# A minibinder against a glyoxalase-family protein

The starting design is a 94-residue helical minibinder that rests its second and third helices against a glyoxalase/bleomycin resistance protein/dioxygenase from Alphaproteobacteria. All structures and binding effects here are computed, not measured, and may be mistaken.

Target sequence: MAGGAGVCEPGYFTISVETLDKAMDFYGALFGWEFESEEDAIYAHVANTEFPFGLVEDGAQDAGNIYFRVEDIDFMVDRVYDLGGSAGEVQESDSGLSAVCLDDQGTRFSLWQPAEGY

Starting design: HYSERNYTEEDRREIAILHRYFMQRFLRQLLRGIIQIYVLGVSVRSVREEFQELFQEINQEISQIENPNVKRYMRQLLFDMQEFANEFLREAAQ

Predicted structure:
């Protein structure tokens, strides 16, 4: 691989959730994700994004510090509450606006509205 | 604890009443959860479901608040309660 000189790219991640079906409903409604999974699976791959990732049912409930890009963070915070989640205070930085959120089963994730130029 | 920017005196009074009301419900649920896990051996998952039911009820009540300053404050309080419950349940599962 031509870039083997010391930079490894992120390649895949998973979001740990307590109940997979509930998470698929929440994030499907919130972000428009479409899922590939087998019946009774403990894993679902998100099929309609460019960067590969999935949801895993393992009880840890940790999306970590993953920031999902949104066009309008205030609108999306309202959507989070409408779907049974919650959001902390919207924070401003040079890179834009962000908020830490919880889904309807307590899984932490973040929203990011990029500043111009990102 | 809450932002005082642009709060009227009337906002502060409504906030104080609702803060106490929601916090008392949360603290009772937390005490119940402690007893259920550490005294009665109820599963952490079952206690988490009880918290989620409470938070859905509170969220629905908050959605009916017409004063946007009060609604915003109560939404922040709800987020804080959920974060605390998550920490409690995470530690209880270890």
């Amino acid at each position: 691989m031509a870039g083997g000189a010391g930079v490894c790219e992120p390649g895949y991640f998973t979001i740990s959730v307590e109940t997979l079906d509930k998470a698929m409903d929440f994030y499907g409604a919130l972000f428009g994700w479409e899922f590939e999974s087998e019946e009774d699976a403990i894993y679902a791959h998100v099929a309609n994004t460019e960067f590969p990732f999935g949801l895993v049912e393992d009880g840890a409930q940790d999306a970590g510090n993953i920031y999902f890009r949104v066009e309008d963070i205030d609108f999306m915070v309202d959507r989070v509450y409408d779907l049974g989640g919650s959001a902390g205070e919207v924070q401003e930085s040079d890179s834009g606006l962000s908020a830490v959120c919880l889904d309807d089963q307590g899984t932490r994730f973040s929203l990011w509205q990029p500043a111009e130029g990102y | 604890h809450y932002s005082e920017r642009n709060y009227t005196e009337e906002d502060r009074r409504e906030i104080a009443i609702l803060h106490r009301y929601f916090m008392q419900r949360f603290l009772r649920q937390l005490l119940r959860g402690i007893i259920q896990i550490y005294v009665l051996g109820v599963s952490v998952r079952s206690v988490r479901e009880e918290f989620q039911e409470l938070f859905q009820e509170i969220n629905q009540e908050i959605s009916q608040i017409e004063n946007p300053n009060v609604k915003r404050y109560m939404r922040q309080l709800l987020f804080d309660m959920q974060e605390f419950a998550n920490e409690f349940l995470r530690e209880a599962a270890q």

The binder's helix 3 lies across the target's Tyr81, the loop from Ser86 to Glu89, and the strand residues around Leu102. Helix 2 runs alongside, reaching target Glu18, Tyr81, Gly84 and Gln105. Each candidate is compared with the baseline, the best design up to that point. Edited positions always belong to the binder.

## The face of helix 3

What follows from changing arginine 75 to tryptophan and leucine 78 to glycine? Arg75 forms a salt bridge with target Asp78, packs against target Tyr81 and hydrogen-bonds to it through the backbone, while Leu78 only grazes that tyrosine. The candidate is predicted to bind far worse, with no reliable pose. Tryptophan cannot supply the charge and glycine tends to loosen a helix, so either could be responsible.

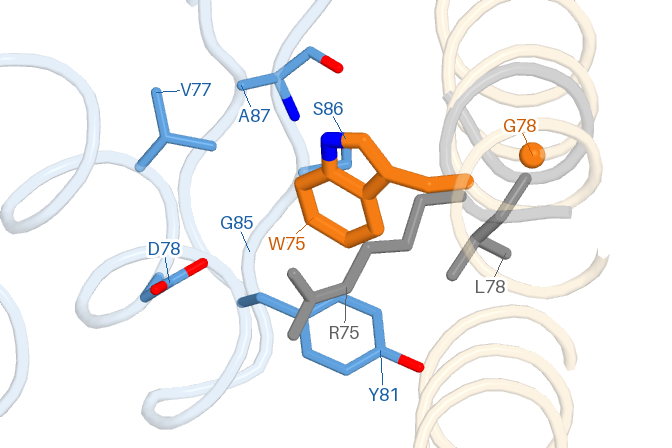
Arginine 75 to tryptophan and leucine 78 to glycine near target Asp78 and Tyr81, with old side chains gray, new ones orange and target residues blue. These views use one predicted model apiece and draw its polar contacts as dashes; the text follows the consensus of the predictions, so the two can differ.

How does the design fare with phenylalanine 79 to arginine and glutamine 82 to arginine? Phe79 lies on target Ser86, Ala87, Gly88, Val100, Cys101 and Leu102. Gln82 hydrogen-bonds to target Ser86 and leans on Leu102. This is expected to be a much weaker binder, and its placement is uncertain. A charge on Phe79's largely nonpolar patch is a plausible cause.

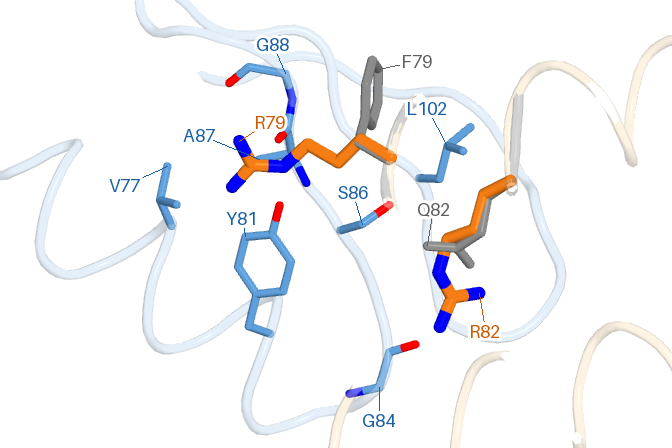
Phenylalanine 79 to arginine and glutamine 82 to arginine, overlaid on the baseline's pose near target Ser86 and Leu102.

What if glutamine 82 to arginine comes with phenylalanine 51 to leucine? Gln82 has the same partners, and Phe51 makes no lasting target contact. The candidate is predicted to bind better and becomes the baseline, carrying both edits forward. Arg82 keeps the bond to target Ser86 and adds hydrogen bonds to the backbone of Gly84 and Asp103, though the Leu102 packing lapses. Its long, donor-rich side chain probably suits those backbone oxygens, but Leu51, still making no steady contact, could help indirectly.

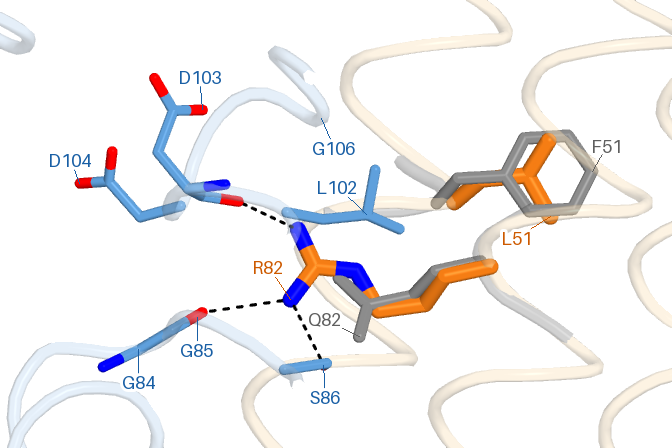
Glutamine 82 to arginine and phenylalanine 51 to leucine, with target Gly84, Ser86 and Asp103.

## The Glu18 edge and the central contacts

What is the effect of arginine 5 to leucine with arginine 45 to asparagine? Arg5 sits in a loop with no regular target partner, while Arg45 now packs against target Glu18 and forms a salt bridge with it. The candidate is predicted to bind about as well and is not kept. Leu5 finds no partner either, and Asn45 only brushes Glu18, suggesting that this bridge contributes little.

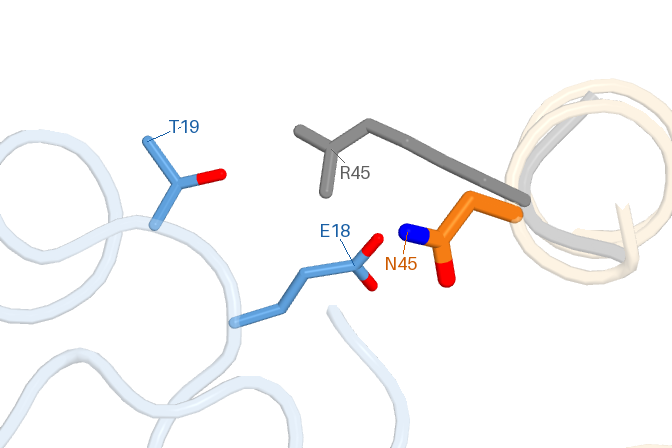
Arginine 45 to asparagine beside target Glu18 and Thr19.

Where do arginine 75 to valine and phenylalanine 79 to isoleucine lead? The old residues hold target Asp78 and Tyr81, and the patch around Val100, respectively. A far weaker binder is expected, without a dependable pose. Valine has neither arginine's reach nor its charge, and isoleucine lacks a flat ring. Both also branch close to the backbone, which helices tend to disfavor.

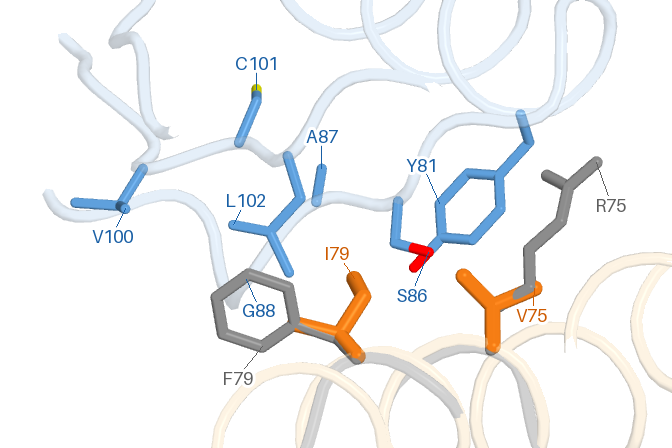
Phenylalanine 79 to isoleucine and arginine 75 to valine, overlaid on the baseline's pose near target Tyr81 and Val100.

And if phenylalanine 79 to isoleucine is paired with arginine 48 to lysine? Phe79 covers its usual patch, while Arg48 forms a salt bridge with target Glu18 and a hydrogen bond with Gln61. The candidate is predicted to bind much worse and cannot be placed with confidence. Lysine preserves the charge, so suspicion falls on Ile79: being hydrophobic may not be enough there. The two edits remain unseparated, however.

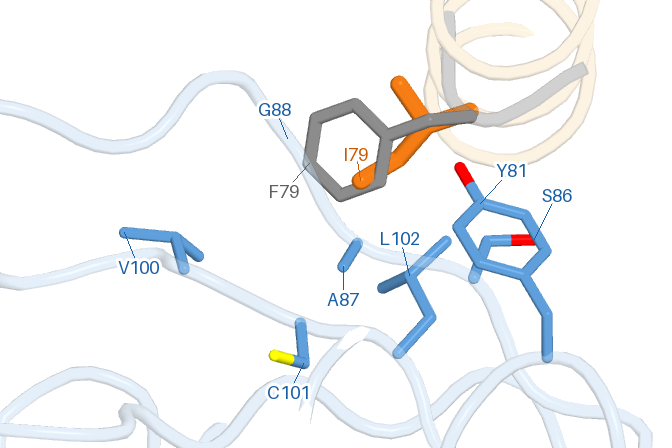
Phenylalanine 79 to isoleucine, with target Gly88, Val100 and Leu102.

What comes of phenylalanine 79 to aspartate with arginine 82 to leucine? Phe79 spans the target's loop and strand, and Arg82 bonds to target Gly84, Ser86 and Asp103. This candidate is expected to be a far weaker binder, with no convincing pose. Aspartate would bring charge to a nonpolar surface, and leucine's side chain cannot donate hydrogen bonds.

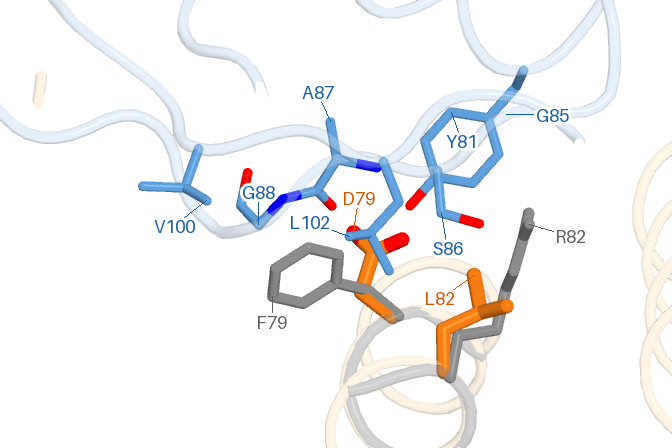
Phenylalanine 79 to aspartate and arginine 82 to leucine, overlaid on the baseline's pose near target Ser86 and Leu102.

What does arginine 45 to lysine do alone? Arg45 is paired with target Glu18. Predicted binding is essentially unchanged, and the baseline stays. Lys45 hardly reaches Glu18, and binder Gln52 loses its hydrogen bond to the backbone of target Gln105. As with asparagine, the bridge from position 45 appears dispensable.

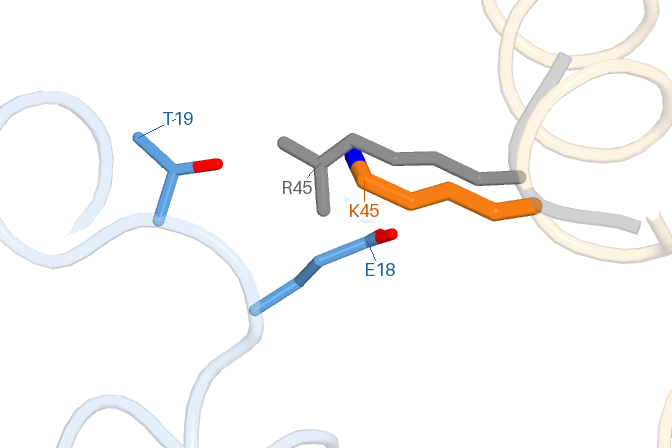
Arginine 45 to lysine beside target Glu18 and Thr19.

How about arginine 75 to tyrosine with arginine 82 to leucine? Arg75 engages target Asp78 and Tyr81, and Arg82 engages Gly84, Ser86 and Asp103. The candidate is predicted to bind far worse, and no trustworthy pose emerges. Removing both positive charges probably costs dearly against an acidic target, although each edit's share is unknown.

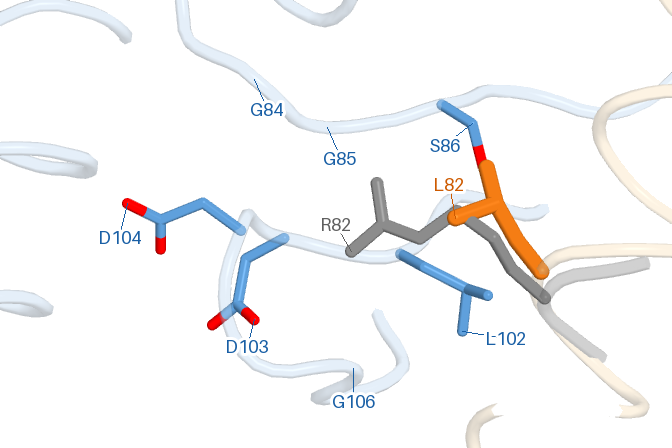
Arginine 82 to leucine, with target Gly84, Ser86 and Asp103.

## Around the target's Tyr81 and Gly88

What happens with arginine 75 to lysine and glutamine 76 to leucine? Arg75 holds target Asp78 and Tyr81, while Gln76 rests on target Gly88 and hydrogen-bonds to the backbone of Glu89. The result is expected to be a much stronger binder, and both edits enter the baseline. Lys75 retains arginine's contacts, Leu76 packs against Gly88 and Glu89, and binder Arg82 settles onto target Leu102. Glycine leaves its backbone exposed, and covering it with leucine may be worth more than the lost hydrogen bond.

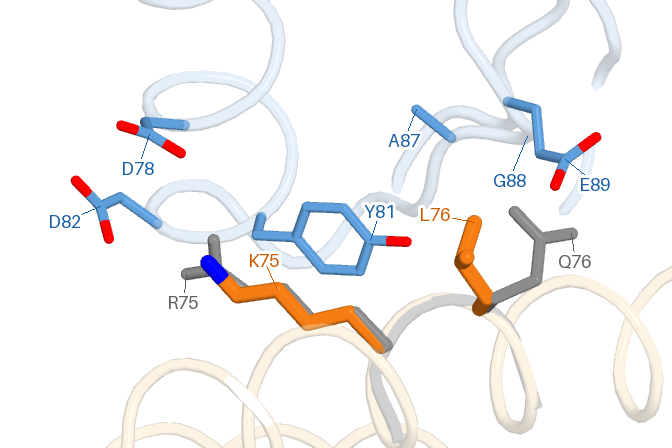
Glutamine 76 to leucine and arginine 75 to lysine, with target Asp78, Tyr81, Gly88 and Glu89.

What is the result of leucine 76 to valine with arginine 82 to glutamate? Leu76 covers target Gly88 and Glu89, and Arg82 has its hydrogen bonds plus the Leu102 contact. The candidate is predicted to bind far worse, with its pose unresolved. Glutamate would face backbone oxygens with a negative charge and no donor, and valine may be too short for the loop.

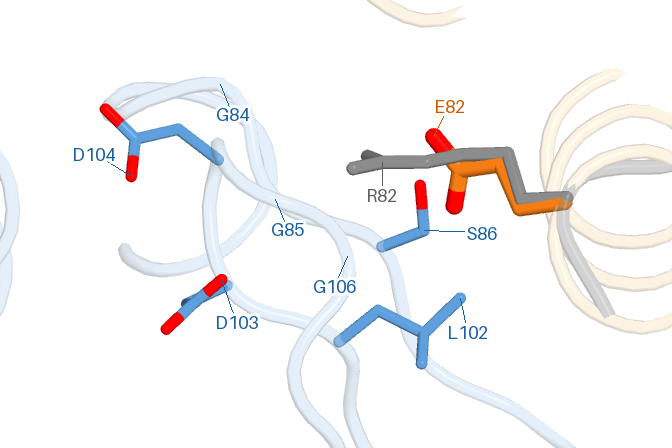
Arginine 82 to glutamate, overlaid on the baseline's pose near target Gly84, Ser86 and Asp103.

How do asparagine 59 to leucine and leucine 76 to alanine compare with the baseline? Asn59 hydrogen-bonds to the backbone of target Tyr81, and Leu76 lies on Gly88 and Glu89. A weaker binder is expected. Leu59 trades the hydrogen bond for packing on target Tyr81 and Gly84, Ala76 merely skims Tyr81, and binder Lys75 loses its bridge to target Asp78. The new packing apparently fails to repay these losses.

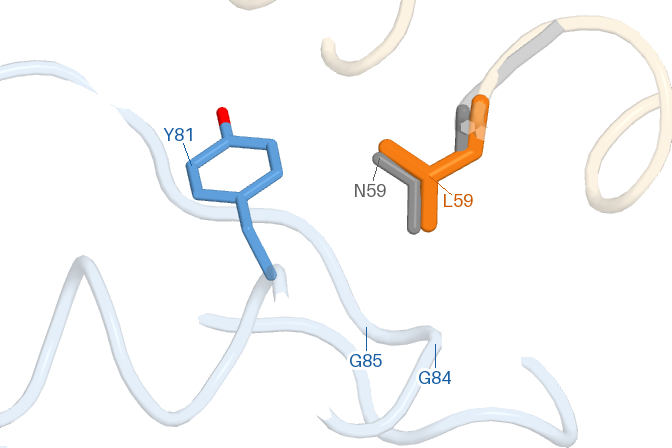
Asparagine 59 to leucine, with target Tyr81 and Gly84.

What about phenylalanine 79 to arginine by itself? The ring covers target Ser86 through Gly88 and Val100 through Leu102. The candidate is predicted to bind much worse and has no well-defined pose. This edit alone is enough to cause the loss, presumably because a flexible, charged side chain cannot replace the ring's broad packing.

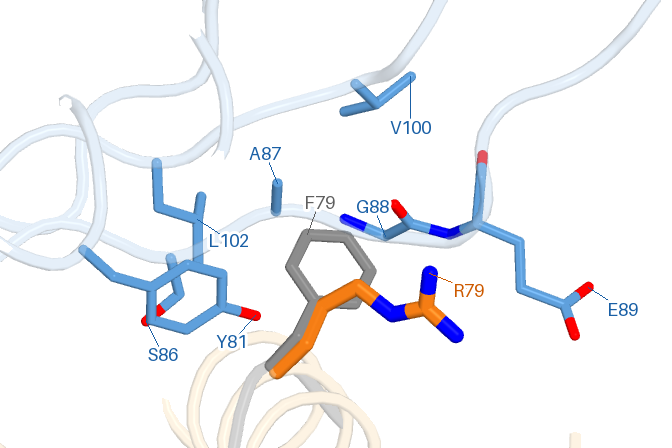
Phenylalanine 79 to arginine, overlaid on the baseline's pose near target Gly88, Val100 and Leu102.

Which way does lysine 75 to arginine move the prediction? Lys75 pairs with target Asp78 and contacts Tyr81. The candidate is predicted to bind better and becomes the baseline. Arg75 has the same partners, so the contacts do not explain the gain, though its flat charged group may suit the carboxylate and ring. Since lysine is the poorer choice here, the earlier large gain can be credited to Leu76.

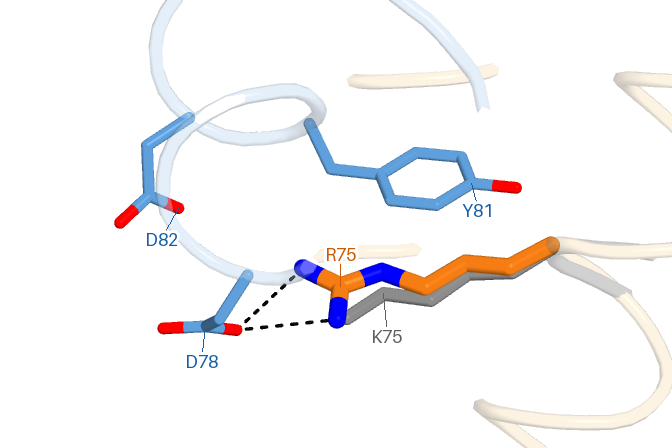
Lysine 75 to arginine, with target Asp78 and Tyr81.

## The polar rim

What does asparagine 59 to threonine bring? Asn59 bonds to the backbone of target Tyr81. This is expected to be a far weaker binder. Thr59 scarcely meets Tyr81, and binder Arg82 loses target Ser86 and Leu102. New contacts, from binder Tyr2 to target Val90 and Leu97 and from binder Arg48 to Glu18, do not compensate. Asparagine's hydrogen bond, which leucine also lacked, may help seat the binder.

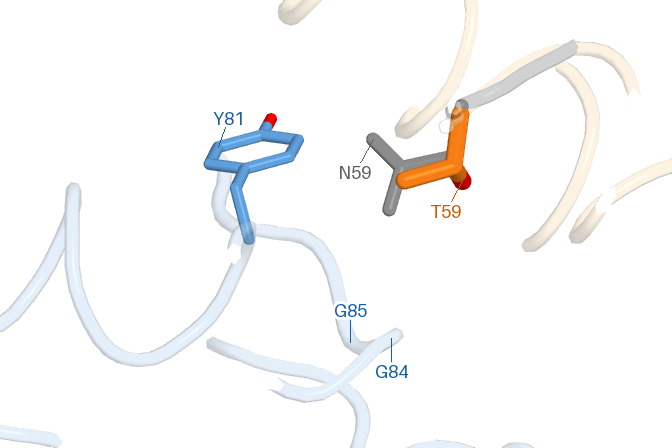
Asparagine 59 to threonine, with target Tyr81 and Gly84.

How does the design respond to tyrosine 2 to glycine and glutamate 83 to arginine? Tyr2 has no steady target contact in the baseline, while Glu83 forms a salt bridge with target Arg108. The candidate is predicted to bind far worse. Gly2 stays unengaged and Arg83 only grazes target Leu102. Binder Arg82 loses its packing there, although Arg48 gains a bridge to target Glu18. Placing like charges together is the likelier cause.

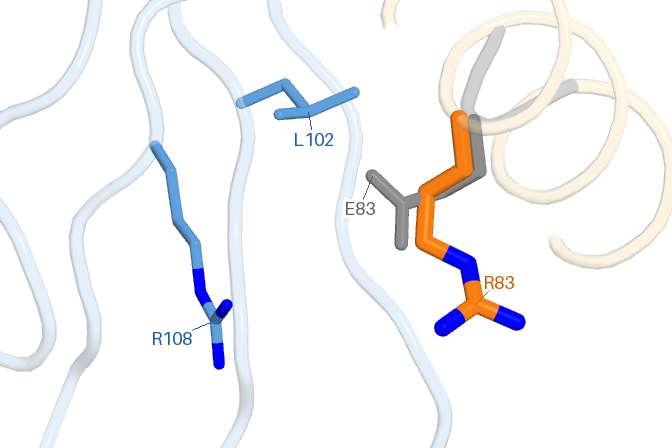
Glutamate 83 to arginine, with target Leu102 and Arg108.

And glutamate 83 to lysine alone? Glu83 is paired with target Arg108. A much weaker binder is expected. Lys83 makes only glancing contact with target Leu102, binder Gln52 stops packing on target Gln105, and the Arg48 bridge to Glu18 again appears. This single edit suggests that position 83 needs its negative charge, even on an acidic target.

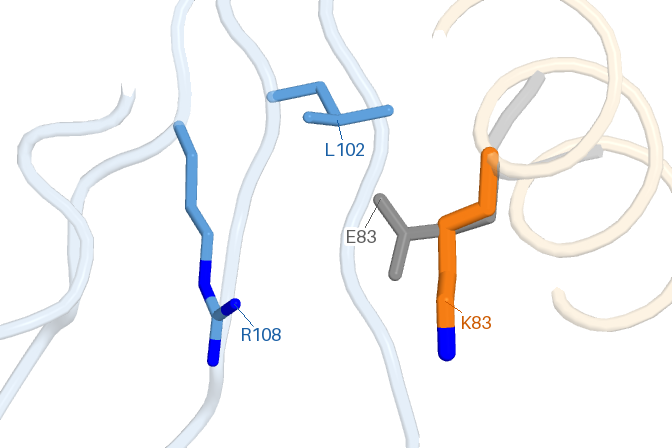
Glutamate 83 to lysine, with target Leu102 and Arg108.

What follows from arginine 75 to histidine with glutamate 83 to serine? The old residues bridge to target Asp78 and Arg108, respectively, and Arg75 also holds Tyr81. The candidate is predicted to bind far worse. His75 keeps only the Tyr81 packing, Ser83 barely reaches target Leu102, and binder Gln56 stops packing on target Gly84. Losing both salt bridges probably outweighs the one Arg48 gains with target Glu18.

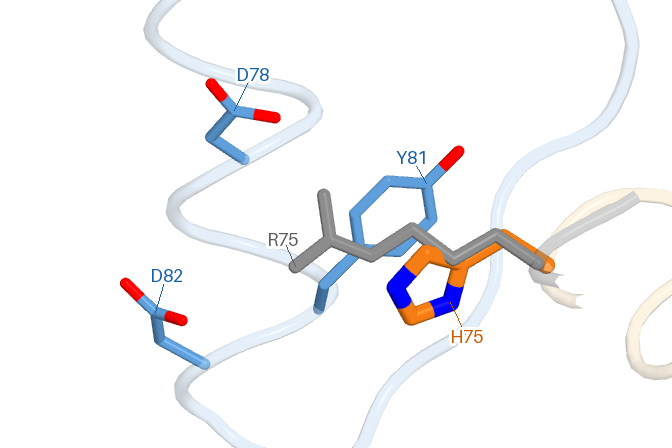
Arginine 75 to histidine, with target Asp78 and Tyr81.

What is the effect of glutamine 56 to glutamate with leucine 78 to glutamate? Gln56 packs on target Gly84 and hydrogen-bonds to its backbone, while Leu78 lightly touches target Ser86. This is expected to be a much weaker binder. Glu56 has no steady contact, and Glu78 only brushes target Tyr81 and Ser86. Binder Gln52 loses its packing on target Gln105, and Arg82 its bond to Ser86. Glutamate lacks glutamine's donor, and the acidic surface may repel either new charge.

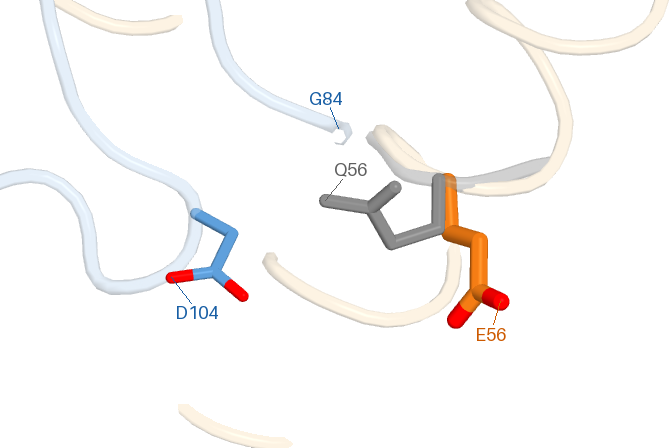
Glutamine 56 to glutamate, with target Gly84 and Asp104.

## What the target asks of a binder

The best design overall carries phenylalanine 51 to leucine, glutamine 76 to leucine and glutamine 82 to arginine. It is predicted to bind far better than the start, with a confidently modelled interface.

Final design: HYSERNYTEEDRREIAILHRYFMQRFLRQLLRGIIQIYVLGVSVRSVREELQELFQEINQEISQIENPNVKRYMRLLLFDMREFANEFLREAAQ

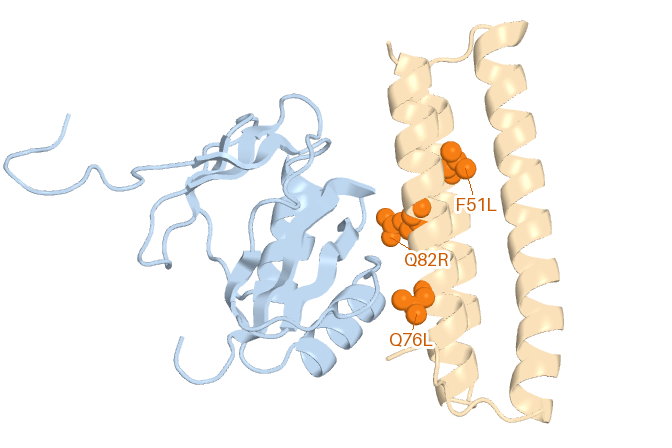
The final complex, with the target pale blue, the binder pale orange and side chains that differ from the start as orange spheres.

On the binder's helix 3, the predictions favor Phe79 covering the patch around target Val100 and Leu102, with Leu76 over Gly88 and Glu89. Around this nonpolar center they favor charges matched to local partners: arginine over lysine at 75 for target Asp78 and Tyr81, and glutamate at 83 for Arg108. Arg82 appears to suit the target's Gly84, Ser86 and Asp103, though its benefit is never separated from that of Leu51.

On helix 2, they favor amides that bond to the target's backbone, most clearly Asn59 and probably Gln56. Binder Gln52 and Asn86 make similar bonds but are untested, and position 45 tolerates change.

The predictions argue against arginine at 79, threonine at 59 and a positive charge at 83. On the less direct evidence of paired edits, they also discourage isoleucine or aspartate at 79, uncharged residues at 75, short side chains at 76, leucine or glutamate at 82, and added acids at 56 and 78.